# Side-chain replacements in a minibinder against a bdelloid LisH domain-containing protein

The target was a LisH domain-containing protein from Bdelloidea.

Target sequence: MSFTSDEVNYLIYRYLSESGFVHSAYLFGLESHIAHTSINGNIVPPGALLSLIQKGLYYTEAELSIGDVSFNRCRSMLYAENIS

Starting minibinder: SETRRQFLAARRRGPEAAAEFLAREIAREDGREEEYREIFRELERDDPELVESFLNLFEEFMRQAEGDPEAQREVLRAARDALREIAERRRRQ

All structures and binding outcomes described here were computed, and none was measured.

## 1. Binder position 82

The first variant had leucine in place of Ala82, which lay in helix 5 against the target's Tyr26 and Leu27. It was far less likely to bind, by the model, and the starting design remained the running best. No reliable bound arrangement emerged, suggesting too little room for leucine.

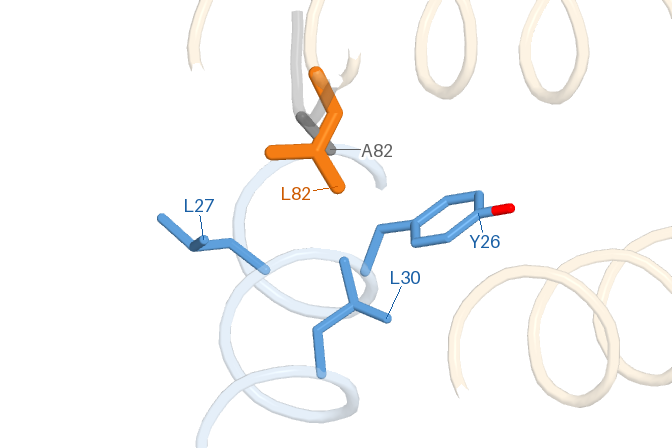
Leucine in place of Ala82 near target Tyr26, Leu27 and Leu30, with the old side chain gray, the new one orange and target residues blue. Here and below, any dashes link polar atoms that lie close in one sampled model; the description keeps to bonds found in a majority of the models.

## 2. Binder position 64

Asparagine was tried in place of Gln64, a helix 4 residue hydrogen-bonded to the target's Ser17. The prediction was essentially unchanged, and glutamine stayed. The shorter amide only grazed Ser17, but binder Glu60 gained packing and a hydrogen bond with target Tyr13, possibly compensating.

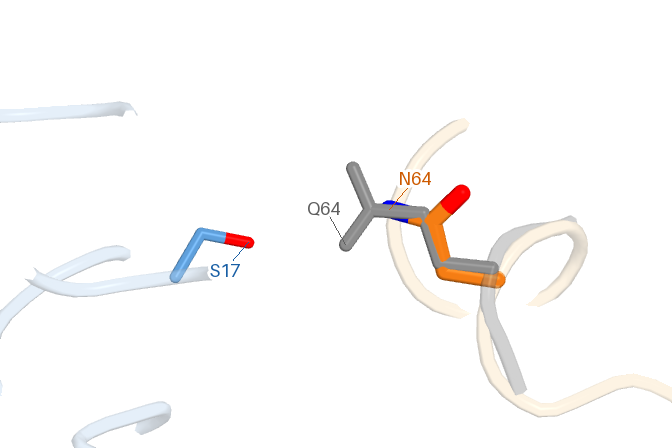
Asparagine in place of Gln64, with target Ser17.

## 3. Binder position 32

Leucine went in place of Arg32, a loop residue without lasting target contact. The variant came out level with the running best and was not kept. Leucine did not engage the target either, which probably explained the indifference.

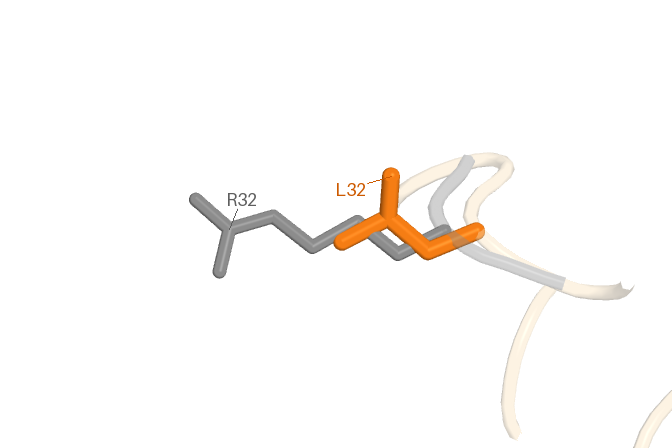
Leucine in place of Arg32, with no target residue near enough to draw.

## 4. Binder position 85

This variant carried glutamine in place of Glu85, which rested against target Leu27 from helix 5. The predicted effect was neutral, so glutamate remained. Glutamine preserved the contact, which apparently did not depend on charge.

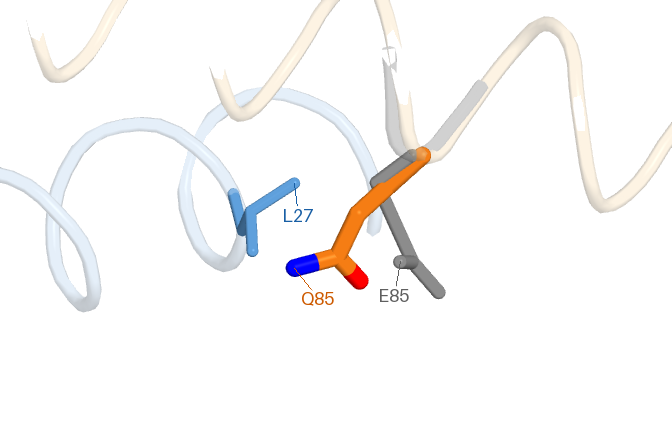
Glutamine in place of Glu85, with target Leu27.

## 5. Binder position 79

Leucine was put in place of Ala79, a helix 5 contact of the target's Tyr26. The modelled interface deteriorated sharply, and the replacement was dropped. Leucine still met Tyr26, so the contacts alone gave no explanation, although its bulk may have strained a close fit.

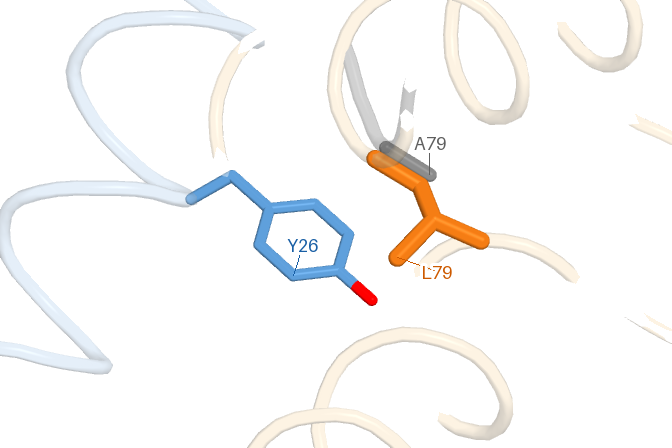
Leucine in place of Ala79, with target Tyr26.

## 6. Binder position 74

Methionine stood in place of Glu74, which hydrogen-bonded from helix 5 to target His23. This was expected to reduce affinity greatly and was not adopted. Methionine merely brushed the target's Val22 and His23, probably a poor exchange for a carboxylate able to pair with histidine.

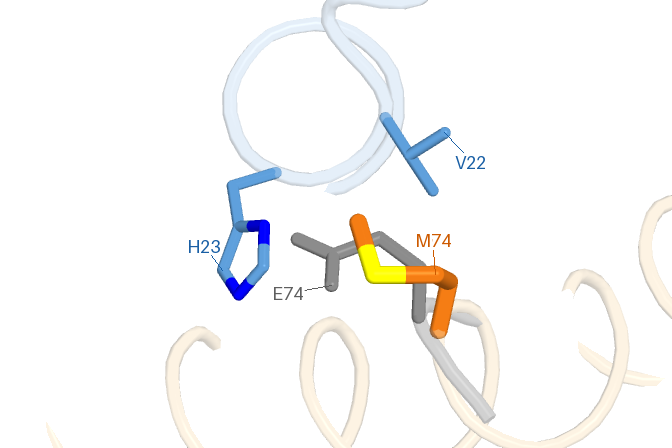
Methionine in place of Glu74, with target Val22 and His23.

## 7. Binder position 78

Serine was introduced in place of Ala78, which nestled against the target's Val22, His23 and Tyr26 from helix 5. The variant came out far behind in the prediction and was discarded. The model could not place it with confidence, perhaps because burying a hydroxyl in this snug site was costly.

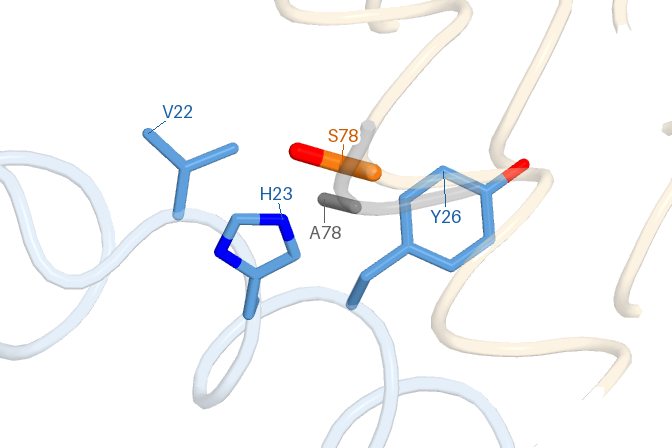
Serine in place of Ala78, with target Val22, His23 and Tyr26.

## 8. Binder position 79

Glycine was tried in place of Ala79, whose methyl group touched target Tyr26. The predicted effect was strongly negative, and alanine stayed. Glycine made little contact, and the backbone hydrogen bonds linking binder Phe54 and Phe58 to Tyr26 disappeared. Taken with the leucine result, this suggested that alanine was the size needed to seat the tyrosine, though glycine may also have loosened the helix.

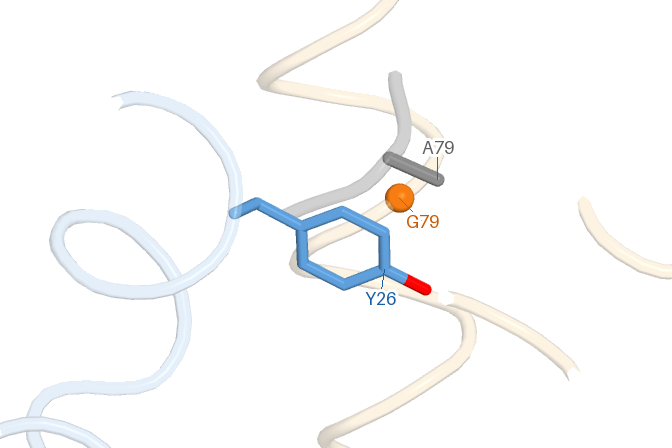
Glycine in place of Ala79, with target Tyr26.

## 9. Binder position 49

This variant had tyrosine in place of Glu49, a helix 4 residue in marginal contact with target His36. It was less likely to bind, by the model, and was set aside. The ring lay against the target's His33 and His36, so added contact did not account for the result. A carboxylate may simply have suited these histidines better.

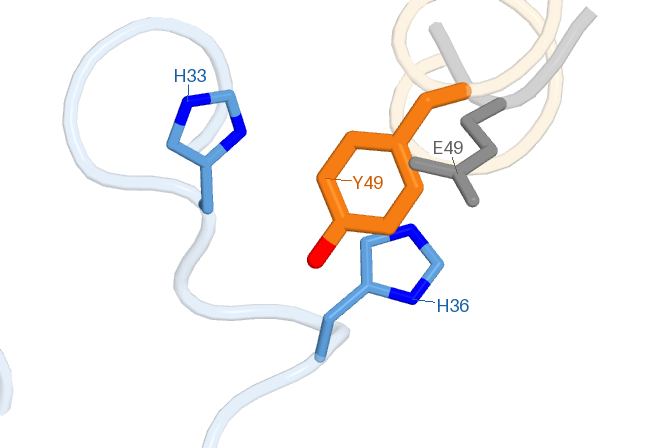
Tyrosine in place of Glu49, with target His33 and His36.

## 10. Binder position 57

Tryptophan went in place of Leu57, which sat on helix 4 among the target's Tyr13, Tyr26, Gly29 and Leu30. The variant fell far behind in the prediction, leaving the running best unchanged. Its position on the target became uncertain, probably because the indole overfilled a hollow that accommodated leucine.

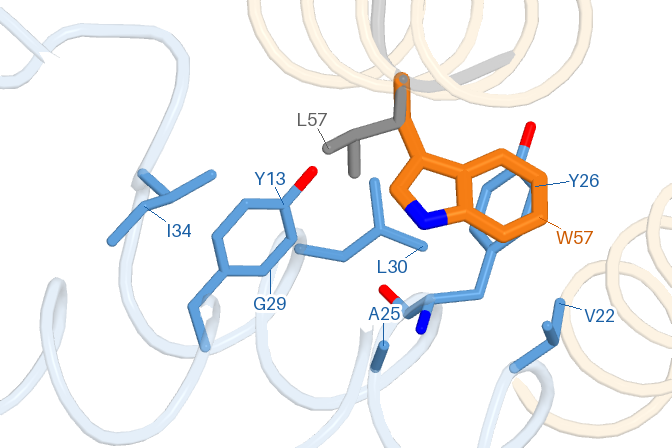
Tryptophan in place of Leu57, overlaid on the earlier design's pose, with target Tyr13, Val22, Ala25, Tyr26, Gly29, Leu30 and Ile34.

## 11. Binder position 89

Tyrosine was put in place of Arg89, which formed a salt bridge from helix 5 to target Glu31. The modelled interface deteriorated, and arginine was retained. Tyrosine found no steady partner, so the lost charge pair was the likely cause.

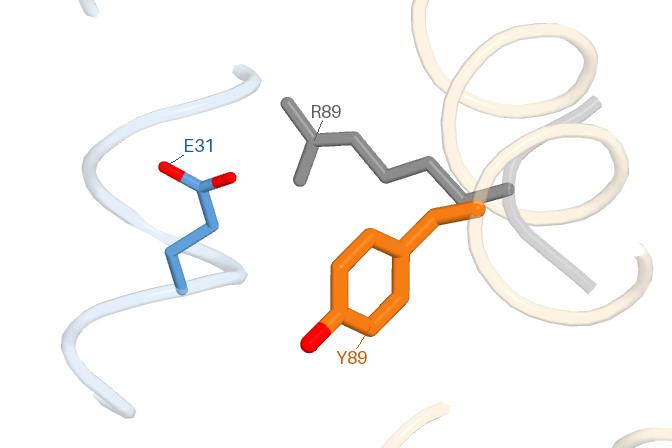
Tyrosine in place of Arg89, with target Glu31.

## 12. Binder position 82

Tryptophan was tried in place of Ala82, the neighbor of target Tyr26 and Leu27. The predicted effect was heavily negative, and the variant was dropped. As with leucine, no dependable complex was found, again pointing to crowding.

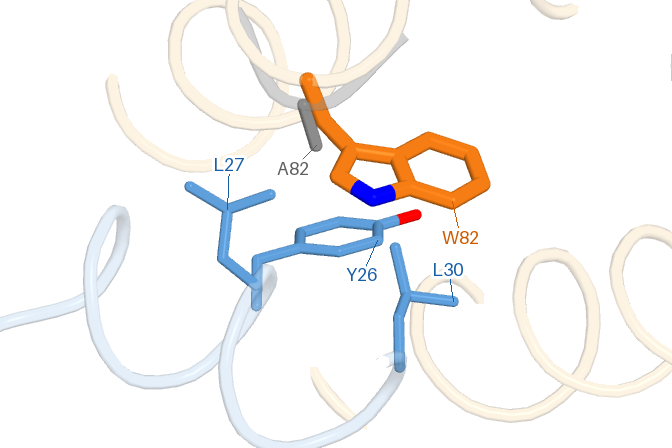
Tryptophan in place of Ala82, overlaid on the earlier design's pose, with target Tyr26, Leu27 and Leu30.

## 13. Binder position 61

Isoleucine stood in place of Phe61, a helix 4 residue lying against the target's Tyr13, Ala25 and Tyr26. The model rated this variant much less likely to bind, and it was not kept. Isoleucine reached both tyrosines but not Ala25. That difference need not have been the cause, since branching next to the backbone can itself fit awkwardly in a helix.

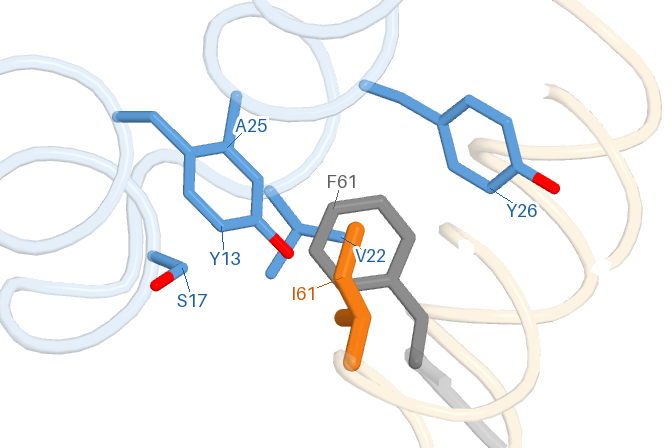
Isoleucine in place of Phe61, with target Tyr13, Ser17, Val22, Ala25 and Tyr26.

## 14. Binder position 74

Serine was introduced in place of Glu74, the hydrogen-bond partner of target His23. The replacement was expected to reduce affinity, so the starting design remained the running best. Serine scarcely reached the target's Val22 and His23. Like methionine, it gave up the hydrogen bond, which probably required a long, polar side chain.

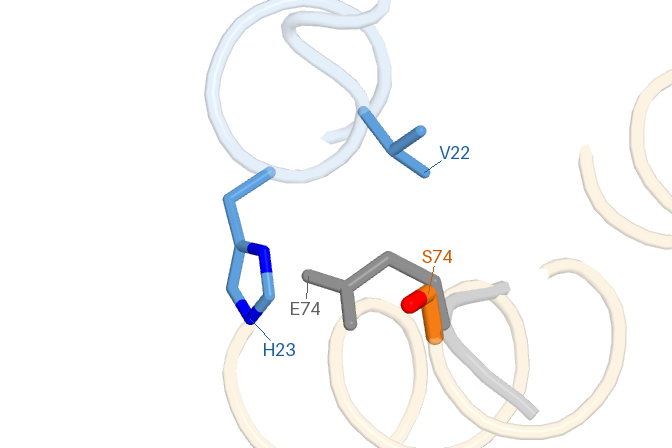
Serine in place of Glu74, with target Val22 and His23.

## 15. Binder position 61

Leucine went in place of Phe61, whose ring contacted target Tyr13, Ala25 and Tyr26. The modelled interface improved, and this variant became the running best. Leucine touched the same tyrosines as isoleucine and likewise missed Ala25, so contacts did not distinguish them. Branching farther from the backbone may have suited both the helix and the space beside the rings.

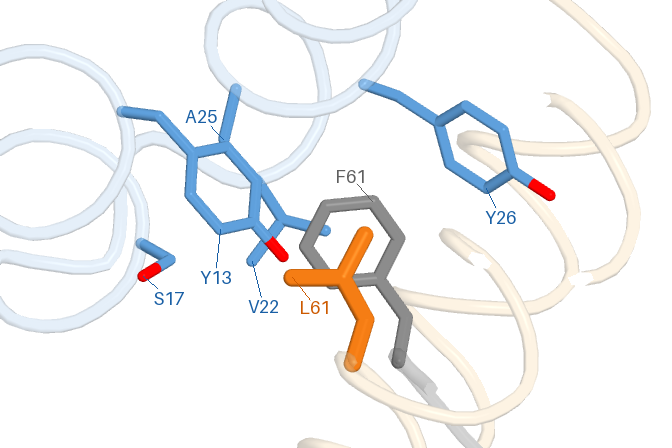
Leucine in place of Phe61, with target Tyr13, Ser17, Val22, Ala25 and Tyr26.

## 16. Binder position 60

With Leu61 carried forward, aspartate was tried in place of Glu60, a helix 4 residue that only skimmed target Tyr13. The variant came out ahead in the prediction and became the running best. Aspartate hydrogen-bonded to Tyr13, perhaps because its shorter side chain held the carboxylate in a better position. Elsewhere, binder Val75 gained contact with target Val22, while binder Glu49 lost packing against target His36.

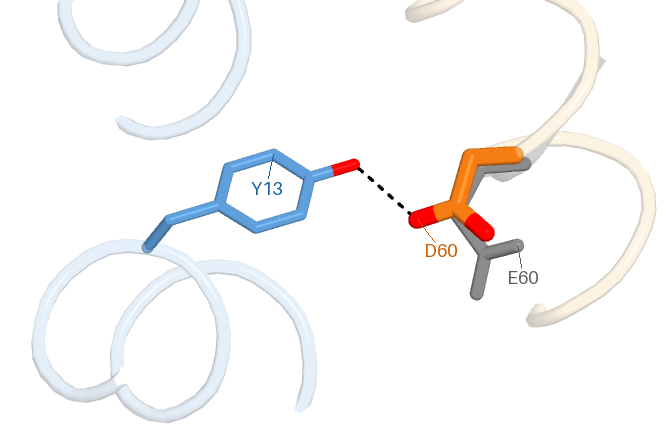
Aspartate in place of Glu60, with target Tyr13.

## 17. Binder position 81

In the design bearing Asp60 and Leu61, glutamate was put in place of Asp81, which hydrogen-bonded from helix 5 to target His23. Predicted binding hardly moved, and aspartate stayed. Glutamate made only faint contact with His23, suggesting that this bond mattered less than the one from binder Glu74.

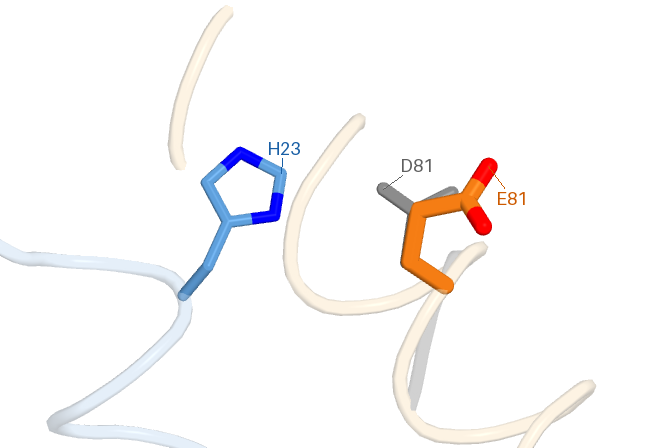
Glutamate in place of Asp81, with target His23.

## 18. Binder position 82

Phenylalanine went in place of Ala82, which in the running best touched target Tyr26. The modelled interface deteriorated severely, and the replacement was not adopted. The ring reached the target's Tyr26, Leu27 and Leu30, and binder Asp81 settled against target His23. However, binder Glu74 lost its hydrogen bond and packing with His23, and binder Glu49 lost its backbone hydrogen bond with target His36. The added bulk probably shifted the binder, consistent with the crowding inferred for leucine and tryptophan.

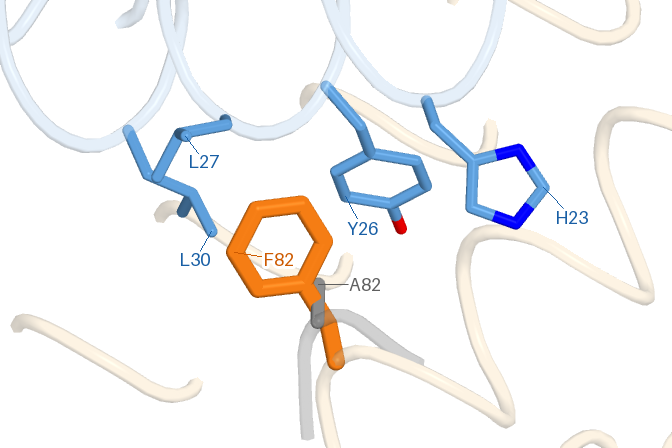
Phenylalanine in place of Ala82, with target His23, Tyr26, Leu27 and Leu30.

## The resulting design and the target's preferences

The best design overall was variant 16, with leucine in place of Phe61 and aspartate in place of Glu60. It came out far ahead of the start in the prediction, with a confidently modelled interface.

Final minibinder: SETRRQFLAARRRGPEAAAEFLAREIAREDGREEEYREIFRELERDDPELVESFLNLFEDLMRQAEGDPEAQREVLRAARDALREIAERRRRQ

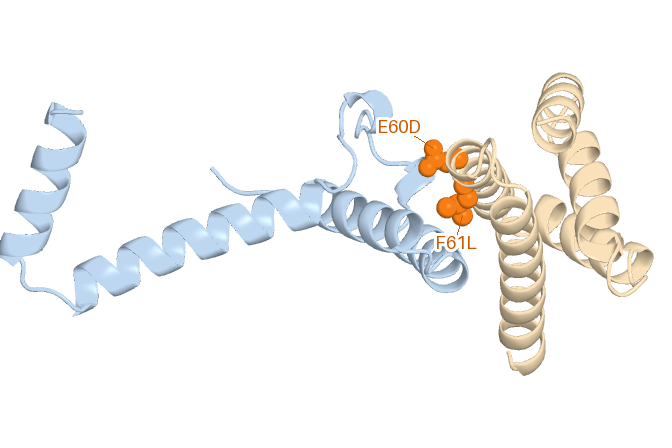
The whole final complex, with the target pale blue, the binder pale orange and the side chains that differ from the start as orange spheres.

The predictions favored a close, largely nonpolar fit of binder helices 4 and 5 around the target's Tyr26. On helix 4, leucine was preferred to tryptophan at position 57, and to phenylalanine and especially isoleucine at 61. Binder Phe54 and Phe58, never varied, added packing and backbone hydrogen bonds with Tyr26. On helix 5, positions 78, 79 and 82 each favored alanine over every alternative tried.

Around this core, the model favored polar side chains matched in reach and charge to their partners: binder Asp60 for target Tyr13, binder Glu74 for target His23 and binder Arg89 for target Glu31. Glutamate was also preferred to tyrosine at binder position 49, beside target His36. Binder positions 64, 81 and 85 tolerated conservative replacements, and loop position 32 tolerated leucine.

The predictions argued against added bulk at binder positions 57, 79 and 82, a hydroxyl at 78, glycine at 79, and giving up the polar pairings at 74 and 89, even though larger side chains sometimes touched more of the target.